Designing a nanobody against a glucose-specific EIIA protein

A valine, set in a loop beside a methionine, marked the middle of the site, with a glutamate-bearing loop to one side. The target was the glucose-specific EIIA component of the PTS system from Orbaceae. All complexes were modeled, and all binding outcomes were predictions rather than measurements.

Target sequence: MFGLFKKKKKQVELFSVCEGTFKSIEQVNDPVFSGKVMGDGYAITPVDGKVQVYSPVKGKVMSIFPTKHAITFVTDEGIEGLIHMGIDTVALKGDGFNVHVQEGQTVDQNTLLADMDVDFITEQGKDRDIIMVFTNLEENQKVAINHSGAVNKAQSIGNIEL

Starting nanobody: QVQLVESGGGLVQAGGSLRLSCAASGYTSSIDAMGWFRQAPGKEREGVAAMILKSGRTLYADSVKGRFTISRDKGKNTVYLQMDSLKPEDTATYYCAAVTYRPKDEPLPQWGQGTQVTVSS

Predicted starting complex, target first:
């Protein structure tokens, strides 16, 4: 009897959110993120200018920070996380960001989340990295990236095996 | 809305031990993780140890693994850093941080004021 189907392992597919360059979470210049205190994750260093930031996952928007620099989400598989645009950008009080989604909205890699004015943000002395972290991973669950270097929006770059 | 108070720093001989405490007060029900960071003069602040409060999972910098232990009081918002086999390189100001995964208007980490640890050779 070899007609038994292997149970398909669930995974969360991960996407680049914009044109830019992949950066591992350990290389992010903030010890809370790079120490994985928020969870495992990855980052994208966006290109210059006004950048369109797309969803890193298929799922739903959970909340939007009042200062618009960060958005929390849940994936279709139930993994919770956030996208954090820049470092210390809460101090900009919403300047440089325009959010295009709302709480409860279904999203995928082709859904525009926000506009990010990278030129303005860097003029204010803030790091431009866009950081994705996953806050409810179990100890044996890790972000597995299968790409390096240059990336485009909606490009599949890895997964989380559940 | 969260206030963090570190204690337990001081001067200690190389090879000795110290135990740091961090007590959280105020709006503490939203804290998801607590951790210890340190900053030596002229260096960037770096992570030392952290605990995910819901699961009890711990994280350590490679430089302290096996020598430092983070722990907590059950039912309290107090975390400890037991520092054993201290080296002069561990000399720094040690900061407690509290982290919330659910967003509000505040910066992601809330920082304490720090406690000095000095390890003499």
């Amino acid at each position: 009897m070899f007609g038994l189907f292997k149970k398909k392992k669930k995974q969360v597919e991960l996407f680049s959110v914009c044109e830019g360059t992949f950066k591992s979470i350990e290389q992010v210049n903030d010890p809370v993120f790079s120490g994985k205190v928020m969870g495992d994750g990855y980052a994208i260093t966006p290109v210059d200018g006004k950048v369109q930031v797309y969803s890193p996952v298929k799922g739903k928007v959970m909340s939007i920070f009042p200062t618009k620099h960060a958005i929390t989400f849940v994936t279709d598989e139930g993994i919770e996380g956030l996208i954090h645009m820049g470092i210390d950008t809460v101090a900009l009080k919403g300047d440089g960001f325009n959010v295009h989604v709302q709480e409860g909205q279904t999203v995928d890699q082709n859904t525009l989340l926000a506009d990010m004015d990278v030129d303005f943000i860097t003029e204010q002395g803030k790091d431009r990295d866009i950081i994705m972290v996953f806050t409810n991973l179990e100890e044996n669950q890790k972000v597995a990236i299968n790409h390096s270097g240059a990336v485009n929006k909606a490009q599949s770059i890895g997964n989380i095996e559940l | 809305q969260v206030q963090l108070v570190e204690s337990g720093g001081g001067l200690v001989q190389a090879g000795g031990s110290l135990r740091l405490s961090c007590a959280a007060s105020g709006y503490t029900s939203s804290i998801d993780a607590m951790g210890w960071f340190r900053q030596a003069p002229g260096k960037e602040r770096e992570g030392v140890a952290a605990m995910i409060l819901k699961s009890g999972r711990t994280l350590y910098a490679d430089s302290v693994k096996g020598r430092f232990t983070i722990s907590r009081d059950k039912g309290k918002n107090t975390v400890y850093l037991q520092m054993d086999s201290l080296k002069p390189e561990d000399t720094a100001t040690y900061y407690c941080a509290a982290v919330t995964y659910r967003p509000k208007d505040e910066p992601l980490p809330q920082w304490g004021q720090g406690t000095q640890v000095t390890v003499s050779s």

Numbering ran sequentially along each chain, not by an antibody scheme. At the start, binder Ala50, Val99 and Tyr101 gathered around target Val37, while framework residues Phe37 and Trp111 lay against target Val32. Each variant made one swap in the template, the best binder so far.

The first variant changed Val99 to Phe in CDR3, and the call was that predicted binding went sharply down. The valine had rested on target Val37 and Met38, whereas the variant could not be placed reliably. The ring was probably too bulky for that space.

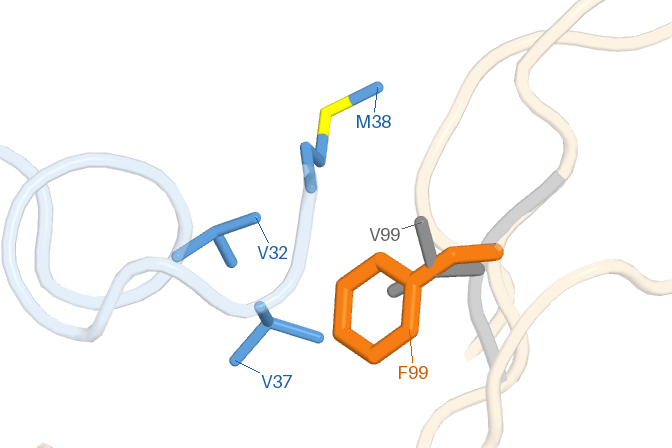
Val99 to Phe, with the old side chain gray, the new one orange, and target Val32, Val37 and Met38 blue. These views use one predicted model apiece and draw its polar contacts as dashes; the description keeps to bonds found in a majority of the models.

Applied to the template, Leu59 to Tyr in CDR2 was predicted to favor binding. Leucine had only grazed target Gly35, Lys36 and Val37. Tyrosine lay against target Lys36, Gly39 and Asp40 and hydrogen-bonded to the Asp40 backbone, suggesting that a long aromatic side chain with a polar tip suited this loop. The binder also shifted: its Ser55 and Arg57 gained hydrogen bonds to the backbone of target Leu137 and Glu138, respectively, while its Asp105 left target Pro66. This variant became the template.

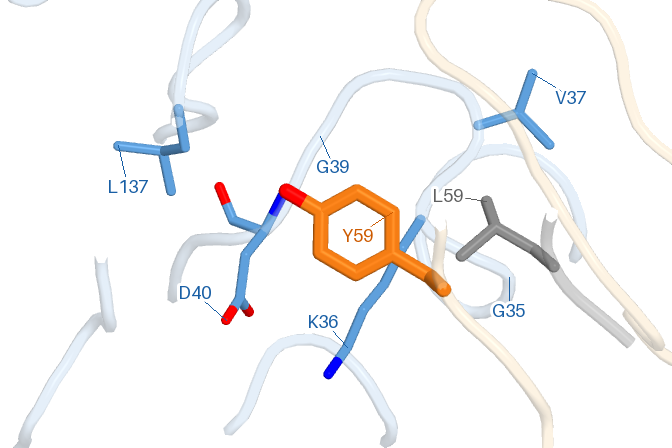
Leu59 to Tyr, with target Lys36, Gly39 and Asp40.

When Val99 to Phe was tried on this new template, the computed affinity declined steeply. Once more, valine's contacts with target Val37 and Met38 gave way to an uncertain placement, so the shift had apparently opened no room for a ring.

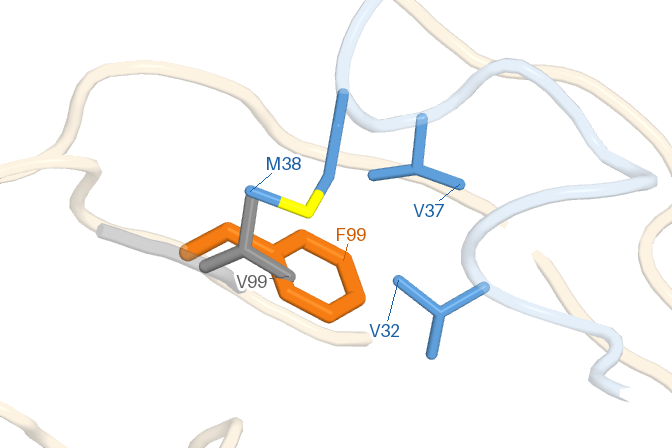
Val99 to Phe, with target Val32, Val37 and Met38.

For Ile52 to Glu in CDR2, the prediction was that binding fell heavily. Isoleucine had brushed the target loop from Lys36 to Gly39, along with Thr135, and no dependable complex emerged with glutamate. Burying a charge beside target Val37 and Met38 was a likely cost.

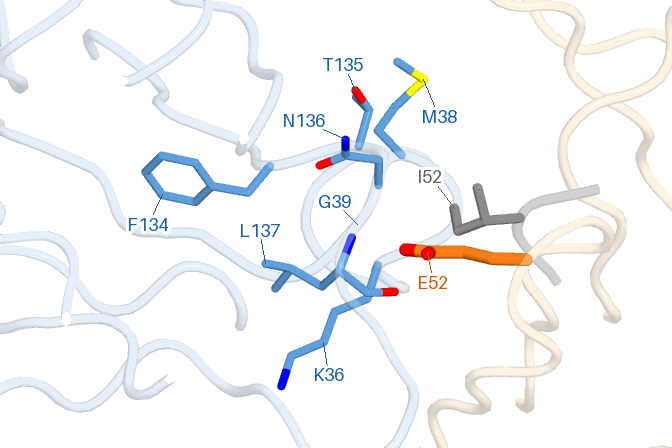
Ile52 to Glu, with target Lys36, Met38, Gly39 and Thr135.

Made in the template, Tyr59 to Asn strongly disfavored modeled binding. Asparagine still touched target Lys36 and hydrogen-bonded to the target Gly35 backbone, but it seemed too short to reach Gly39 and Asp40. Binder Arg57 also lost its salt bridge to target Glu139.

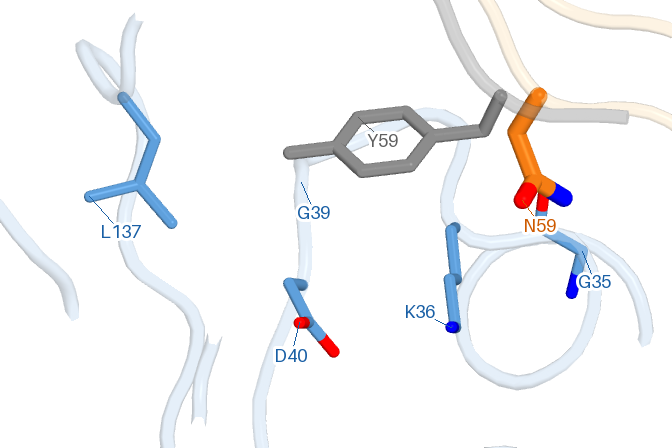
Tyr59 to Asn, with target Gly35, Lys36, Gly39 and Asp40.

For the Gly56 to Arg variant, the expected affinity held about steady. Either residue at this CDR2 position only skimmed target Glu139, so the added charge evidently found no firm partner. Binder Arg57 lost its salt bridge to that glutamate with little net effect. The template kept glycine.

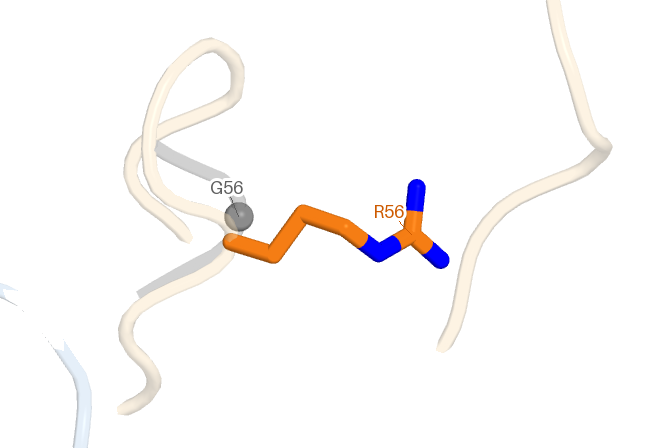
Gly56 to Arg, with no target residue close enough to be drawn.

The call for Tyr59 to His was a large drop in predicted binding. Histidine stayed against target Lys36 but gave up Gly39 and Asp40, including the backbone hydrogen bond, and binder Ser55 and Arg57 lost contacts too. A ring without tyrosine's reach apparently did not suffice.

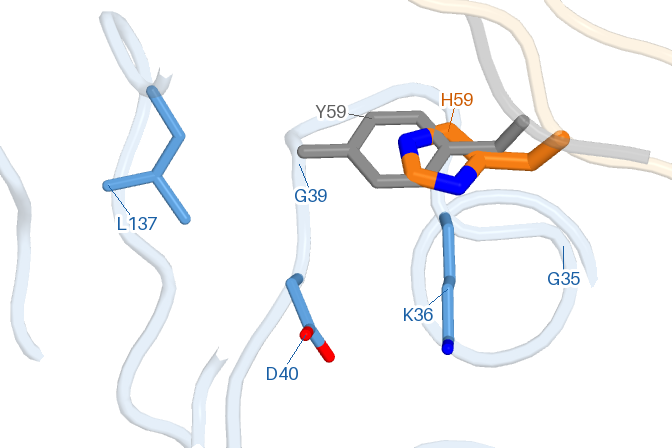
Tyr59 to His, with target Lys36, Gly39 and Asp40.

Applied to the template, Arg57 to Asp in CDR2 heavily disfavored computed binding. Arginine had lain along target Leu137, Glu138 and Glu139, hydrogen-bonded to the backbone of Glu138 and Gln141, and paired its charge with Glu139. The variant found no convincing position, plausibly because aspartate was too short and was repelled by the acidic loop.

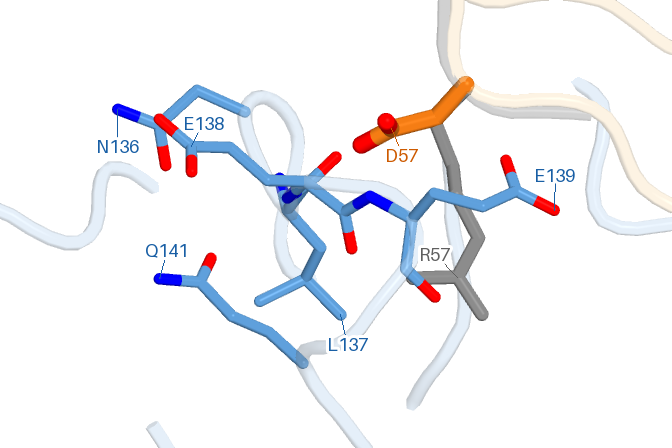
Arg57 to Asp, laid onto the template's pose, with target Leu137, Glu138, Glu139 and Gln141.

With Thr100 to Ala in CDR3, the modeled affinity was roughly unchanged. Neither residue held a lasting contact with the target, which probably explained the tolerance. The swap was not carried forward.

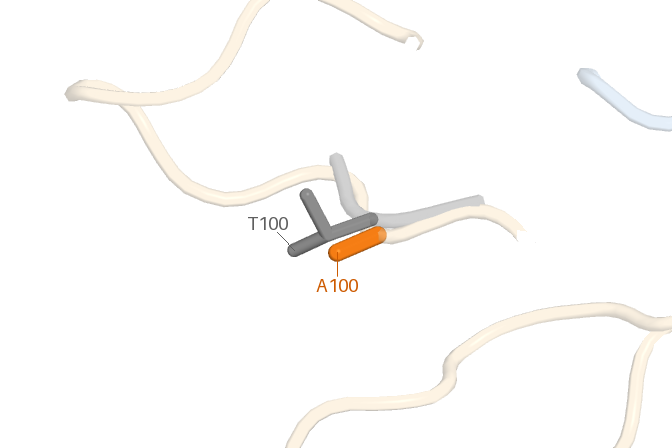
Thr100 to Ala, with no target residue near enough to show.

For Gly35 to Phe in the binder's CDR1, predicted binding was far down. Glycine had sat just within reach of target Val37, and with phenylalanine the complex became uncertain. The absence of a side chain may have left room that the target valine needed.

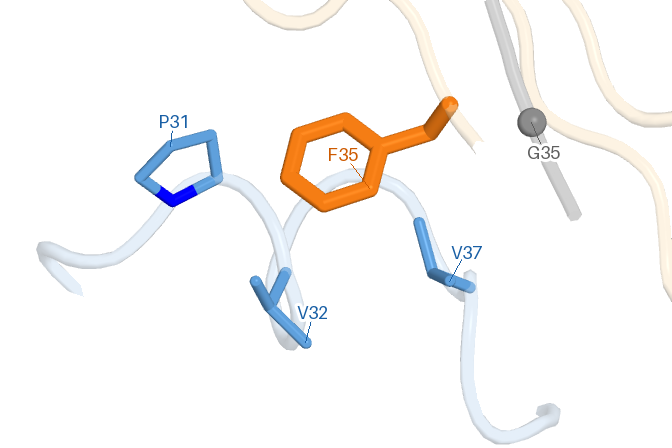
Binder Gly35 to Phe, with target Pro31, Val32 and Val37.

On the template, Arg102 to Ile in CDR3 was computed to favor binding. Arginine had scarcely reached target Phe65, and isoleucine made no persistent contact, so direct contacts did not explain the gain. Elsewhere, binder Phe37, Ile52 and Lys104 picked up target Gly35, Val37 and Ser63, respectively, while some contacts lapsed, including binder Val99 on target Met38. CDR3 may have settled differently. This variant, which retained Tyr59, became the template.

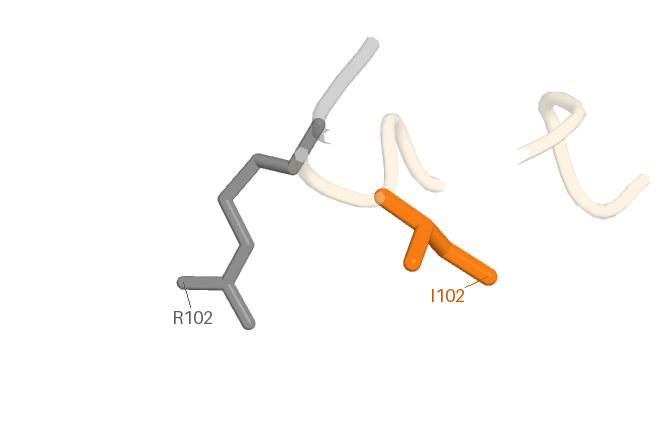
Arg102 to Ile, with no target residue close enough to appear.

For the Arg57 to Tyr variant, the predicted affinity declined. In this template, arginine had formed a salt bridge with target Glu139 and hydrogen bonds to the backbone of Glu139 and Gln141. Tyrosine lay along target Leu137 to Glu139 but kept only the Gln141 bond, and binder Thr58 lost its backbone hydrogen bond to target Glu139. A stiff, uncharged ring probably suited this acidic loop less well.

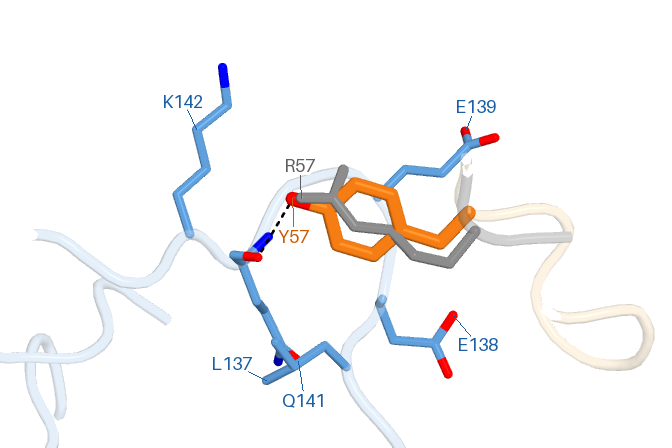
Arg57 to Tyr, with target Leu137, Glu138, Glu139 and Gln141.

The call for Arg57 to Lys was that modeled binding stayed about flat. Lysine rested on target Glu138 and Glu139 and kept both backbone hydrogen bonds, though not the salt bridge. A long, positive hydrogen-bond donor seemed to be enough. The template kept arginine.

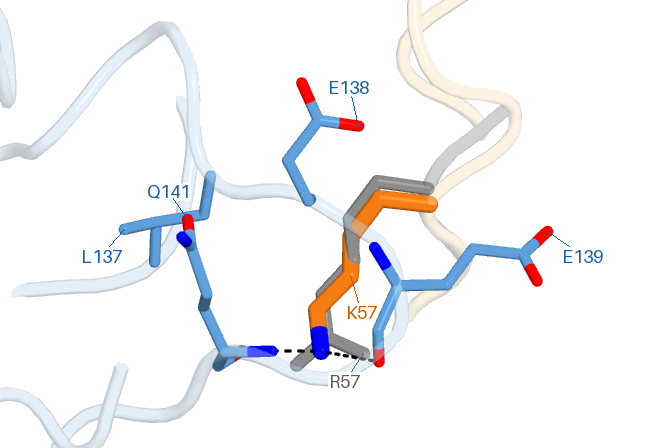
Arg57 to Lys, with target Leu137, Glu138, Glu139 and Gln141.

Introduced into the template, Tyr59 to Glu was expected to disfavor binding greatly. Glutamate made a salt bridge with target Lys36 but lost tyrosine's hold on Gly39 and Asp40, and the binder shifted. The new charge pair apparently could not replace those contacts.

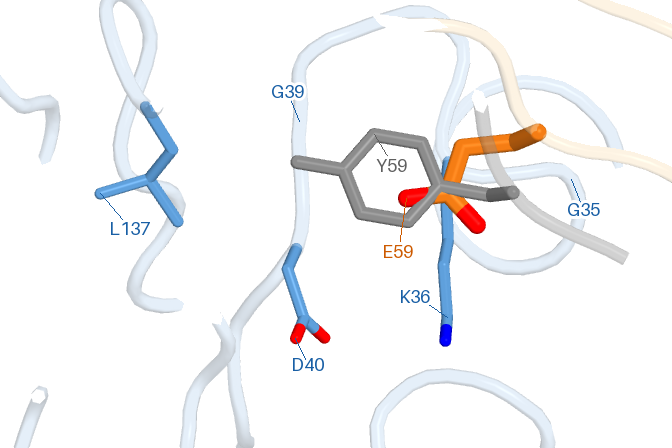
Tyr59 to Glu, with target Lys36, Gly39 and Asp40.

With Glu106 to Gly in CDR3, the computed affinity declined sharply. Glutamate had hydrogen-bonded to target His69 and His84 and leaned on His84 and Val90, whereas glycine merely grazed target Phe65. Removing the carboxylate probably cost the loop an anchor and left it more flexible.

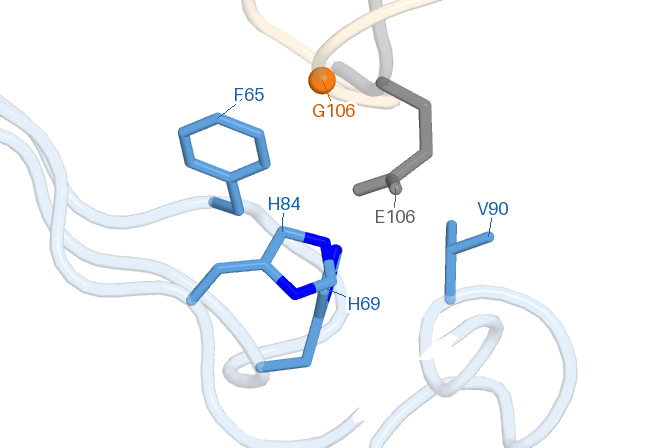
Glu106 to Gly, with target Phe65, His69, His84 and Val90.

For Lys104 to Phe in CDR3, the call was a steep fall in predicted binding. Lysine had touched target Ser63 and formed a salt bridge with target Glu103. Phenylalanine kept Ser63 and added Pro66, but that packing seemed a poor exchange for the charge pair.

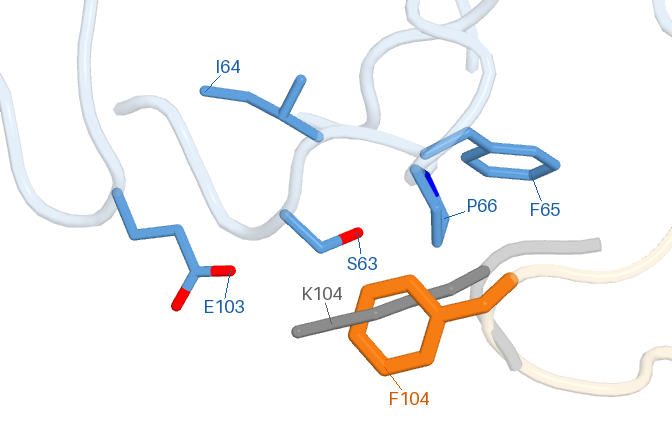
Lys104 to Phe, with target Ser63, Pro66 and Glu103.

The best design carried two swaps, Leu59 to Tyr and Arg102 to Ile. It was predicted to bind far better than the starting nanobody, and its interface was modeled with confidence.

Final nanobody: QVQLVESGGGLVQAGGSLRLSCAASGYTSSIDAMGWFRQAPGKEREGVAAMILKSGRTYYADSVKGRFTISRDKGKNTVYLQMDSLKPEDTATYYCAAVTYIPKDEPLPQWGQGTQVTVSS

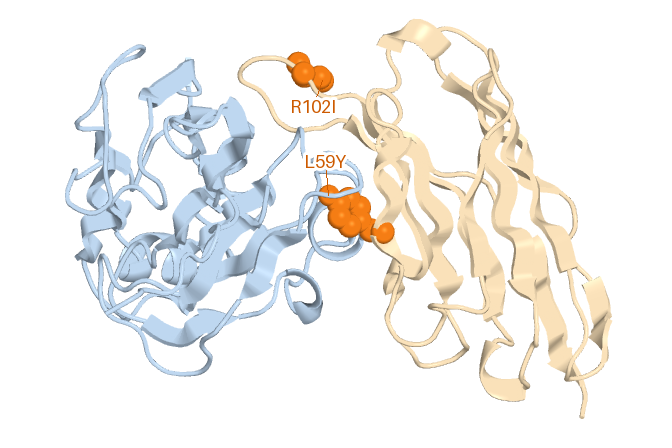
The final complex, with the target pale blue, the binder pale orange, and binder Tyr59 and Ile102 as orange spheres.

Overall, the predictions favored a snug, largely nonpolar cradle for target Val37 and Met38, built from binder Ala33, Phe37, Ala50, Ile52, Val99, Tyr101 and Pro107. Around it, they favored binder Tyr59 reaching the target Asp40 backbone, arginine or lysine at binder position 57 beside the acidic loop, binder Glu106 facing the two target histidines, and binder Lys104 paired with target Glu103. Isoleucine was preferred to arginine at binder position 102, for unclear reasons. The binder swaps to avoid, by these predictions, were bulky rings at 35 and 99, acidic residues at 52 and 57, aromatic residues at 57 and 104, shorter polar side chains at 59, and removal of the side chain at 106.